# An antibody against a Rhizobium DUF982 protein, side chain by side chain

The surface this antibody Fv covers is mostly helical, a strip of hydrophobic side chains bordered by acidic ones. It belongs to a DUF982 domain-containing protein from Rhizobium. All structures and outcomes here are model predictions, and experiments might show something different.

Target sequence: MFRYNSRDFQTVLLVFNGTTLKIRTLVDAAEALLSQWPDEDGEEYVVAVKKCLDAIMGVAPANQARQALVAAAKEAGMRVISLAHDAEAGLDHEQNAA

Starting design: VH: QVQLVQSGAEVKKPGSSVKVSCKASGGTSRRYSISWVRQAPGQGLEWMGWILPFVGITNYAQKFQGRVIITADESSNTAYMELNSLKSEDTAVYYCAKSPGIYYDGVLLSTFDGLPIWGQGTMVTVSS VL: DIVLTQTPLSLPVSLGDQASISCRSSQSLVYSDGKTYLHWYLQKPGQSPKLLIYKVSNRFSGVPDRFSGSGSGTDFTLKISRVEAEDLGVYFCSQLGPGLRGTFGAGTKLELK

Computed backbone of the complex, before any changes:
């Protein structure tokens, strides 16, 4: 069985309500989604929870969970900041919540 | 108050299946998990799996992979555990337990603060 | 799966004694979020388990302050400062965190001498 490596999760910062959540790992992402998230009914929120937990369980890649987390953050009105060292594979991409 | 009420005791023959229900009442957030834990007579606790009902994701202990099916109906706040191909070694009390991500008694409980809420247990006896 | 080894398996005490129960994990329980998802339960005879301590040292609502948890990494301890009759039963350590397969220790029976 193929297992995905959680160390491949690239860091993202989520900014809302004057605070910043530093999401360095899949476990950080799960904690934010299941304990800190402002709205539990969003379509992207539900997708992010599913993708994050699949990734933690090793049945999906961490990058898919990160992409879903970013989409959920934007749905919730958060500003999303990717750290520069995470940009090697996608130097043309920067993501900011409105 | 949050409560978990399980279905009644069952007596089963080897090779059959059992499906135990766990109905939750009193919760206000969909951000919770239901775990299933069993205890053979005179033995310790054995985690079987969990479900996050609002997304339908399950995670099973390796020992039970392929024999256990955990499901939930969010509209009725009921989770189910089905164990197939029963053997005498499956004789146990089966518990459901909830990990809430909600306020309880004025204390904010995270989804990951352990399993504070347990059902009463369901005795399943497998005998030939 | 993560193995939790409890010692002792049986702990005879007199009422009023201090009791100490150890739980050792096969790997670190410190996750990348800096939190440790190690919990303690008490199961009294004929009852469902009850949560006592979550995430190493946090007492659950209604748990008396004579119960305390400590530890880090792979080594954890539950202490009861003065054992009362209502404390008798089997104590389990457990690990359960975000998206993880849970496990339990084998249990420690706290019983009268």
């Amino acid at each position: 069985m193929f297992r995905y490596n959680s160390r491949d999760f690239q860091t993202v910062l989520l900014v809302f309500n004057g605070t910043t959540l530093k999401i360095r790992t899949l476990v950080d992402a799960a904690e934010a989604l299941l304990s800190q998230w402002p709205d539990e009914d969003g379509e992207e929120y539900v997708v992010a929870v599913k993708k994050c937990l699949d990734a933690i369980m090793g049945v999906a890649p961490a990058n898919q969970a990160r992409q879903a987390l970013v989409a959920a953050a934007k749905e919730a009105g958060m500003r999303v900041i990717s750290l520069a060292h995470d940009a090697e594979a996608g130097l043309d991409h920067e993501q900011n919540a409105a | 108050q949050v409560q978990l009420v399980q279905s009644g005791a069952e007596v089963k023959k080897p090779g059959s299946s059992v499906k135990v229900s766990c109905k939750a009442s009193g919760g206000t957030s969909r951000r919770y998990s239901i775990s299933w834990v069993r205890q053979a007579p005179g033995q310790g606790l054995e985690w079987m799996g969990w479900i996050l009902p609002f997304v339908g994701i399950t995670n099973y202990a390796q020992k039970f992979q392929g024999r256990v099916i955990i499901t939930a109906d969010e509209s009725s706040n009921t989770a189910y555990m089905e164990l197939n191909s029963l053997k005498s070694e499956d004789t146990a009390v089966y518990y459901c337990a909830k990990s809430p991500g909600i306020y309880y008694d004025g204390v904010l409980l995270s989804t990951f603060d352990g399993l504070p809420i347990w059902g009463q247990g369901t005795m399943v006896t497998v005998s030939s | 799966d993560i193995v939790l080894t409890q010692t002792p398996l049986s702990l005879p005490v007199s009422l009023g004694d201090q009791a100490s129960i150890s739980c050792r994990s096969s790997q670190s329980l410190v996750y990348s979020d800096g939190k440790t998802y190690l919990h303690w339960y008490l199961q009294k005879p004929g009852q469902s388990p009850k949560l006592l301590i979550y995430k190493v040292s946090n007492r659950f609502s209604g748990v008396p302050d004579r119960f305390s948890g400590s530890g880090s990494g792979t080594d954890f301890t539950l202490k009861i400062s003065r054992v009362e009759a209502e404390d008798l039963g089997v104590y389990f350590c457990s690990q359960l965190g975000p998206g993880l397969r849970g496990t339990f220790g084998a249990g420690t029976k706290l019983e009268l001498k």

Antibody residues are marked HC (heavy chain) or LC (light chain), and unmarked residues are the target's. Numbering is sequential along each chain. Each trial is built on the current lead, the best design so far, and compared with it.

## Around L34 and the acidic loop

Q: Trial 1 makes HC I102→Y and HC T111→N in CDR-H3. The isoleucine has no steady target contact, while the threonine hydrogen-bonds to the backbone of L34. What happens?

A: Predicted affinity falls sharply. No reliable pose emerges, so contacts cannot explain the loss.

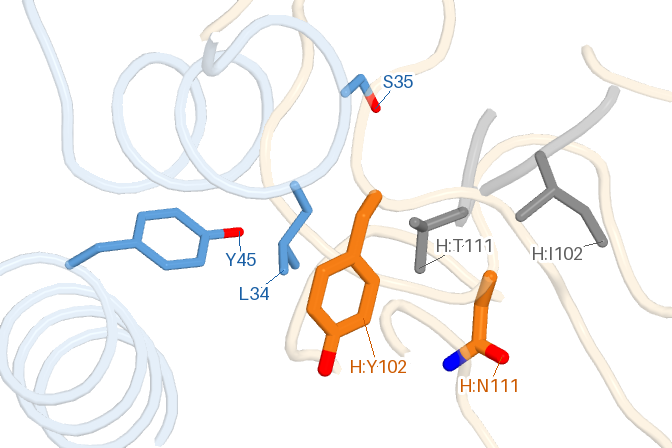
HC T111→N and HC I102→Y are laid onto the earlier pose near L34, S35 and Y45, with old side chains gray, new ones orange and target residues blue. These views use one predicted model apiece and draw its polar contacts as dashes; only those that persist from model to model count as bonds in the text.

Q: HC F54 in CDR-H2 rests on L34, Y45, V46 and V49, and LC Y37 in CDR-L1 grazes V27 and E31. How do HC F54→W and LC Y37→E fare in trial 2?

A: The modelled interaction gets weaker. The tryptophan keeps L34 and hydrogen-bonds to Y45 but leaves both valines, and the glutamate finds no steady partner. Lost packing and an acid near E31 could each contribute.

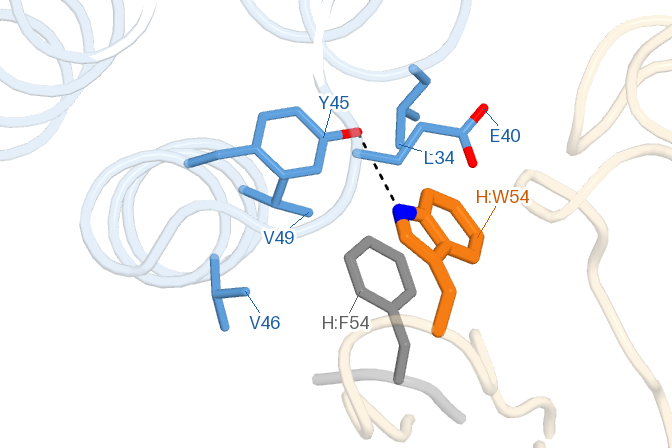
HC F54→W appears with L34, Y45, V46 and V49.

Q: HC R31 in CDR-H1 lies against L34, W37 and E40, bonding to the W37 backbone and forming a salt bridge with E40. HC T58 only brushes M57. What comes of trial 3, HC R31→N with HC T58→A?

A: This design is predicted to bind much more weakly, and its pose is uncertain. Losing the arginine's network is a plausible cause, though the alanine may also matter.

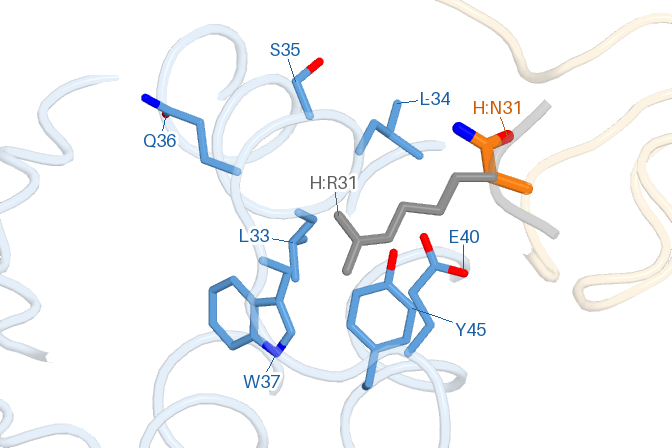
HC R31→N is shown beside L34, W37 and E40.

Q: Trial 4 pairs HC R30→W with LC P98→V. The arginine hydrogen-bonds to E40 and forms a salt bridge with D41, while the CDR-L3 proline sits on V27. What follows?

A: The modelled interface deteriorates. The antibody adopts a different pose, with the tryptophan out of steady contact and the valine just reaching V49. Either old residue may have helped set the orientation.

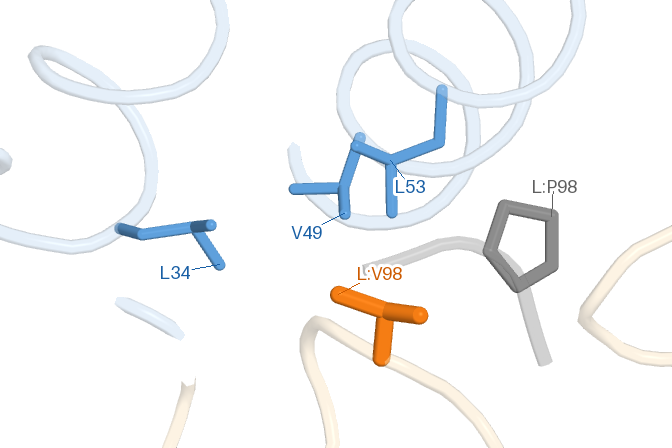
LC P98→V is shown near L34, V49 and L53, with the old binder laid onto the new pose.

Q: HC F112 covers A30, E31 and L34. LC D33 touches V27, close to the like charge of E31. What do HC F112→H and LC D33→L do in trial 5?

A: Predicted affinity falls. The pose shifts and neither new residue holds a contact. Histidine, smaller and more polar, probably covers this patch less well.

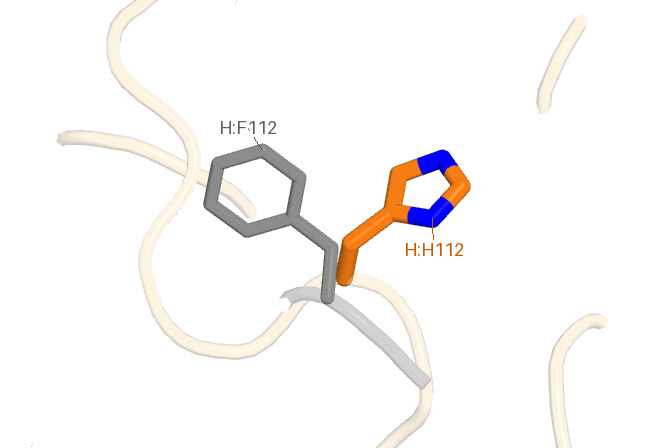
HC F112→H, with the old binder laid onto the new pose, has no target residue close enough to draw.

Q: Trial 6 tries HC R31→V and LC Y37→Q, replacing the arginine that bridges to E40 and the tyrosine that skims V27 and E31. What is the effect?

A: The modelled interaction gets far weaker, with no dependable pose. Valine cannot make the arginine's side-chain hydrogen bonds, a possible cause that cannot be separated from the glutamine's effect.

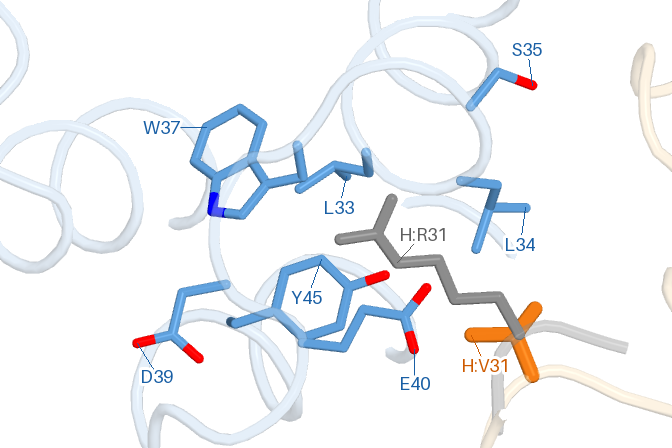
HC R31→V is drawn with L34, W37, D39 and E40.

## The hydrophobic strip

Q: HC S33 has no steady target contact, and HC V55 leans on V49. What happens with HC S33→F and HC V55→L in trial 7?

A: The design is predicted to bind more tightly and becomes the current lead. The phenylalanine reaches L34 and L53, and the leucine spans V49 and K50, although HC F54 leaves L34. Together they probably bury more of the hydrophobic strip.

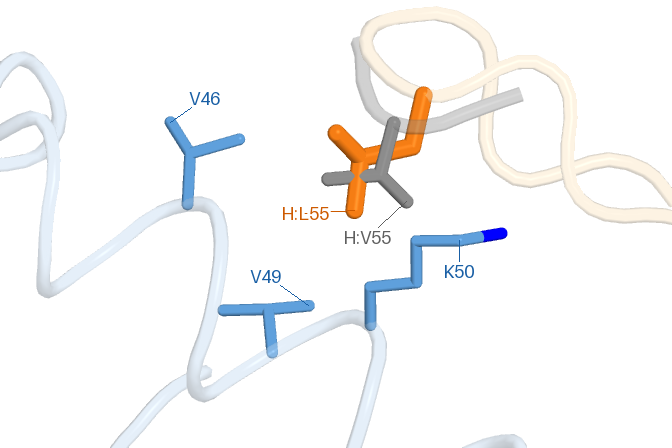
HC V55→L appears with V46, V49 and K50.

Q: Trial 8 combines HC I57→V with HC T111→N. The isoleucine contacts K50 and L53, and the threonine hydrogen-bonds to the L34 backbone and, through its own backbone, to S35. How does the pair do?

A: Predicted affinity rises, and both replacements carry forward. Each keeps its predecessor's contacts, leaving the gain unexplained. Since the asparagine is tolerated here, HC I102→Y becomes the likelier problem in trial 1, though the background differs.

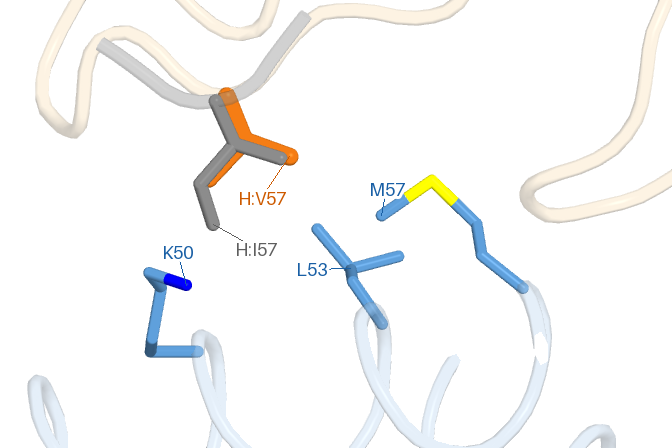
HC I57→V is shown against K50, L53 and M57.

Q: HC S29 hydrogen-bonds to E40, and HC L52 rests on L34. What does trial 9 bring with HC S29→T and HC L52→P?

A: The modelled interface deteriorates badly. The pose shifts, the threonine loses E40, and the proline barely reaches L53. Proline may distort CDR-H2 as well as giving up the packing on L34.

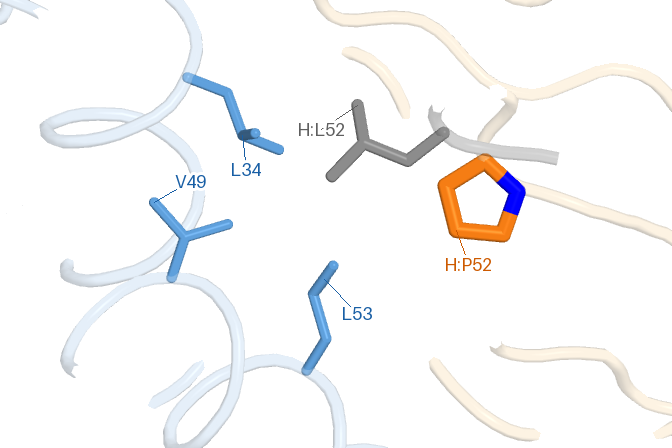
HC L52→P is drawn near L34, V49 and L53.

## The rim of the interface

Q: Trial 10 makes HC R30→K, at a residue that packs against and hydrogen-bonds to E40, and LC S32→V, at one touching T25. What results?

A: Predicted affinity drops steeply. The lysine has no steady contact, and the valine touches Y4 instead of T25. Positive charge alone seems unable to reproduce the arginine's hold on E40.

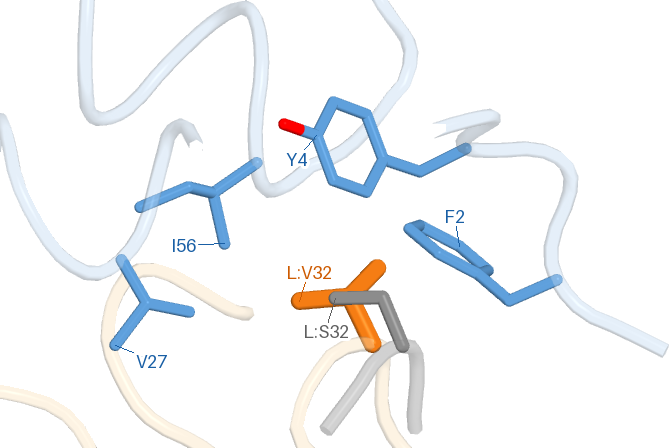
LC S32→V is shown with F2, Y4, V27 and I56, the old binder laid onto the new pose.

Q: With HC R30 bonded to E40 and HC L55 covering V46, V49 and K50, what do HC R30→W and HC L55→F do in trial 11?

A: The modelled interaction gets weaker. The phenylalanine adds Y45, but the tryptophan merely lies against E40, and HC S29 also loses its bond there. Extra packing apparently fails to make up for the hydrogen bonds.

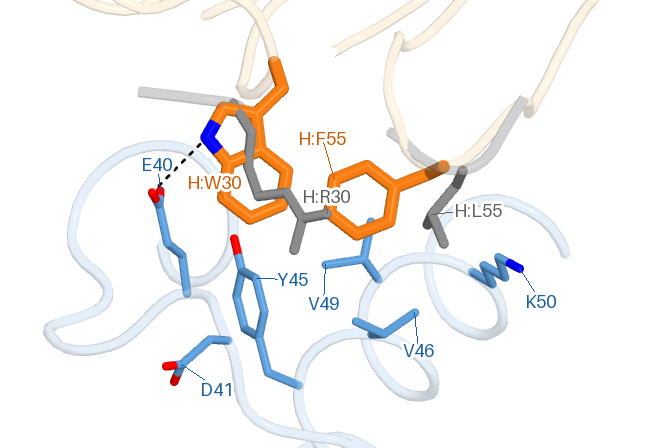
HC L55→F and HC R30→W appear with E40, Y45, V46, V49 and K50.

Q: HC N59 touches M57, while LC D33 sits on V27 near the acids D28 and E31. How does trial 12, HC N59→E with LC D33→F, turn out?

A: Predicted affinity is about the same, and the current lead stays. The glutamate keeps M57, the phenylalanine meets K22, R24 and D28, and LC K35 gains a salt bridge to D28. HC F112 loses A30, so gains and losses may cancel.

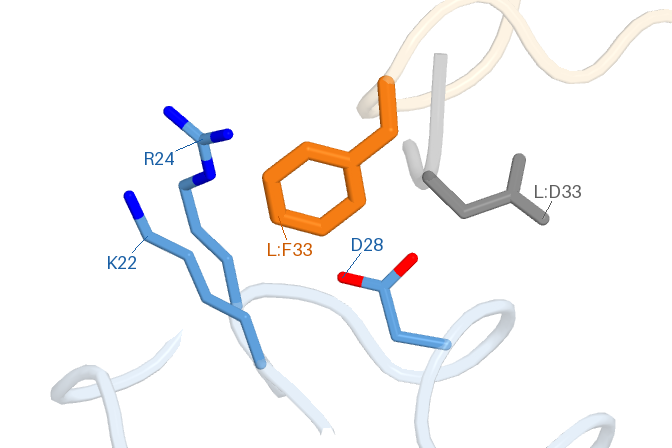
LC D33→F is drawn with K22, R24 and D28, the old binder laid onto the new pose.

## From L34 toward V27, D28 and E31

Q: Trial 13 brings HC F33→L and LC Y31→L, replacing a ring that rests on L34 and one that grazes V27. What happens?

A: The design is predicted to bind far more weakly and has no trustworthy pose. Leucine may be too small to stand in for one or both rings.

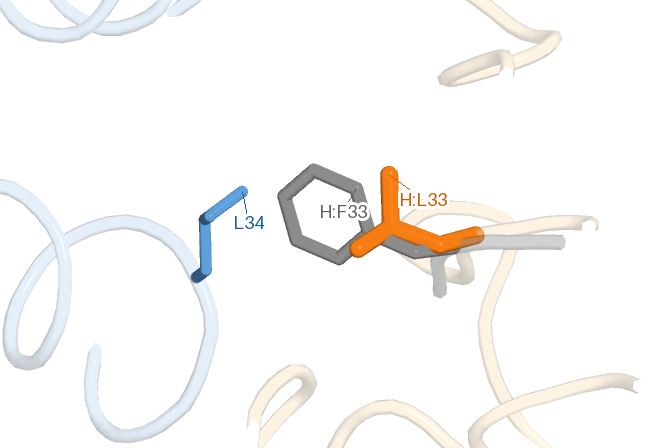
HC F33→L is shown beside L34.

Q: HC R31 contacts L34, the W37 backbone and E40, and LC D33 remains on V27 near D28 and E31. What about HC R31→N with LC D33→E in trial 14?

A: The modelled interaction is essentially unchanged, so neither is kept. The asparagine hydrogen-bonds to E40 and Y45, and the glutamate forms a salt bridge with R24. Unlike in trial 3, losing the arginine is tolerated, perhaps thanks to the altered background or the new salt bridge.

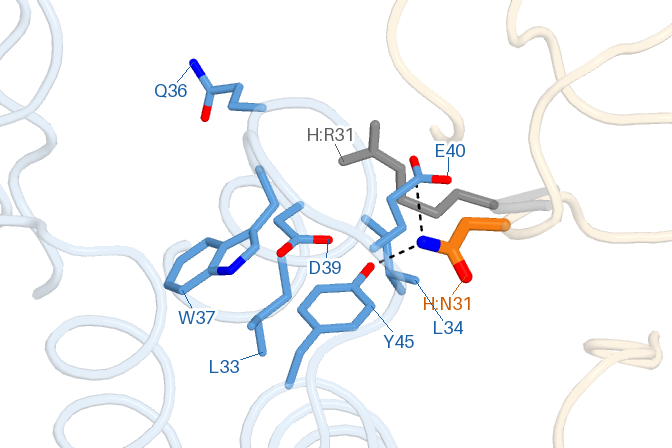
HC R31→N appears with L34, W37, E40 and Y45.

Q: Trial 15 pairs LC D33→E with LC G34→Y. The aspartate touches V27 near like charges, and the glycine has no steady contact. How do they fare?

A: The modelled interface improves, making this the current lead. The glutamate only brushes R24 and the tyrosine holds no contact, but LC K35 bridges to D28 and LC Y37 settles on V27. The benefit may be indirect, from a rearranged CDR-L1 with less charge repulsion.

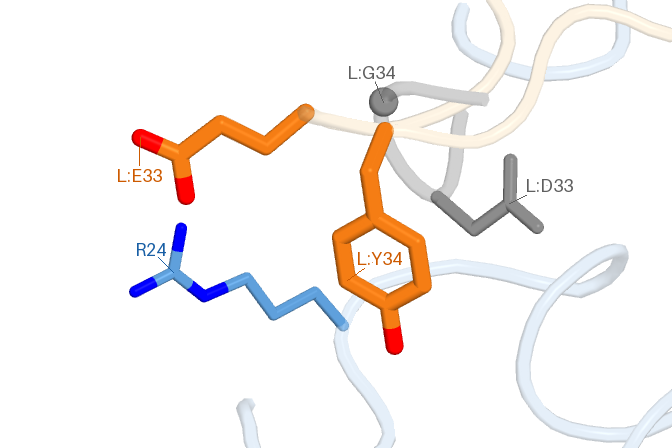
LC D33→E and LC G34→Y are shown near R24, with the old binder laid onto the new pose.

## M57 and the charged contacts

Q: HC N59 lies against M57, and HC F112 against E31 and L34. What do HC N59→V and HC F112→I give in trial 16?

A: Predicted affinity falls a long way. The valine keeps M57, but HC W50 loses it. The isoleucine misses L34, and HC S110 loses its hydrogen bonds to E31 and S35. The large ring probably helps seat CDR-H3.

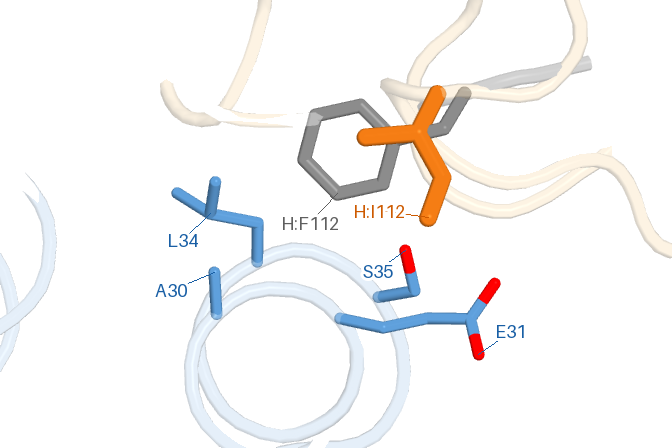
HC F112→I is drawn with A30, E31, L34 and S35.

Q: In trial 17, HC N59→F changes that same neighbor of M57, and LC K55→P replaces a CDR-L2 lysine salt-bridged to E31. What is the outcome?

A: The modelled interaction gets weaker. The phenylalanine touches M57 while HC W50 lets go, and the proline has no steady contact. LC K35 switches from D28 to E31, so leaving one acid unpaired may be part of the cost.

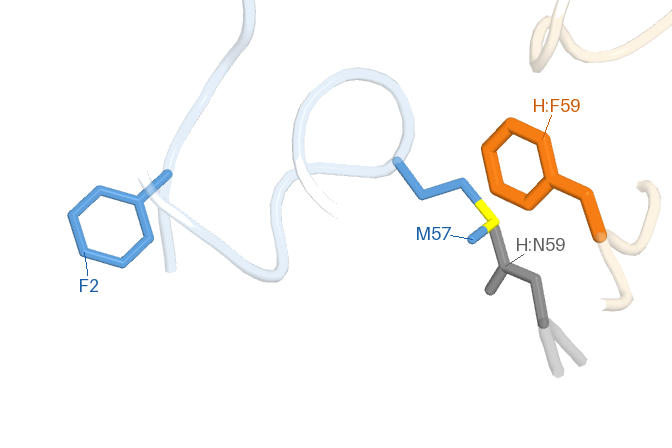
HC N59→F appears with F2 and M57.

Q: HC R31 packs on L34, bonds to the W37 and D39 backbones and bridges to E40, while LC Y31 rests on V27. How do HC R31→H and LC Y31→W do in trial 18?

A: The design is predicted to bind more weakly. The tryptophan keeps V27. The histidine bonds to E40 and touches Y45, but lacks the salt bridge and backbone bonds, and LC K55 loses E31. A thinner polar network is the likely reason.

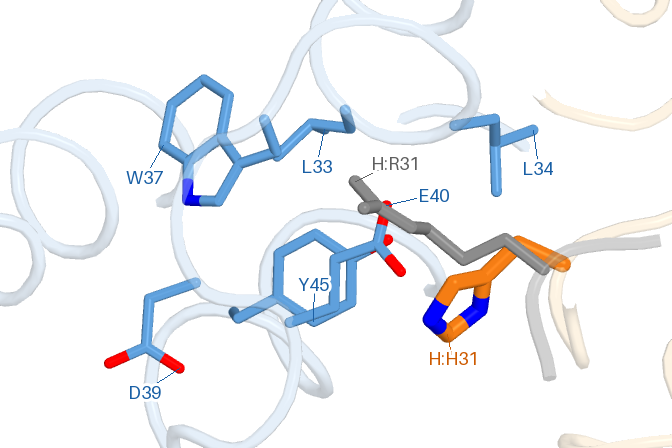
HC R31→H is shown with W37, D39, E40 and Y45.

## What this target wants

The best design comes from trial 15 and carries HC S33→F, HC V55→L, HC I57→V, HC T111→N, LC D33→E and LC G34→Y. Its interface is modelled with confidence, and it is predicted to bind far more tightly than the starting design.

Final design: VH: QVQLVQSGAEVKKPGSSVKVSCKASGGTSRRYFISWVRQAPGQGLEWMGWILPFLGVTNYAQKFQGRVIITADESSNTAYMELNSLKSEDTAVYYCAKSPGIYYDGVLLSNFDGLPIWGQGTMVTVSS VL: DIVLTQTPLSLPVSLGDQASISCRSSQSLVYSEYKTYLHWYLQKPGQSPKLLIYKVSNRFSGVPDRFSGSGSGTDFTLKISRVEAEDLGVYFCSQLGPGLRGTFGAGTKLELK

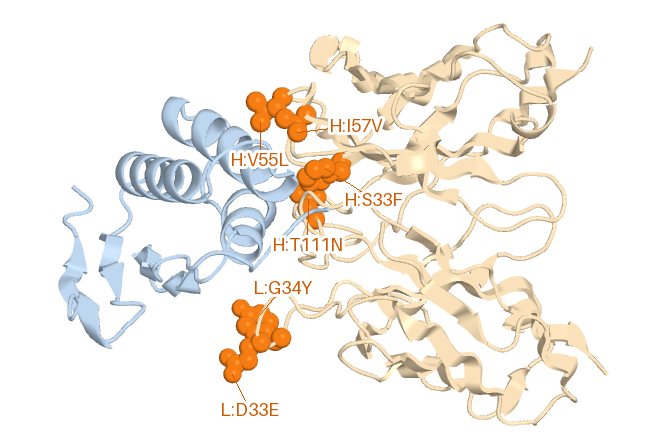
The final complex shows the target in pale blue and the binder in pale orange, with side chains that differ from the start as orange spheres.

Replacements came in pairs, so preferences at single positions are inferences. The predictions favor hydrophobic cover for L34 from HC F33, HC L52 and HC F112, with moderate aliphatic side chains, HC L55 and HC V57, along V49, K50 and L53. HC W50 covers M57, while LC Y31, LC Y37 and LC P98 gather around V27.

At the acidic borders, they favor hydrogen-bond donors and positive charge: HC S29, HC R30 and HC R31 for E40, LC K35 for D28, and LC K55 and HC S110 for E31. In CDR-L1, LC E33 together with LC Y34 is preferred.

They argue against replacing HC R30, even with lysine, against shrinking the rings at HC F33 or HC F112, and against proline in place of HC L52 or LC K55. Giving up HC R31 is risky, and tolerated only as asparagine alongside LC E33.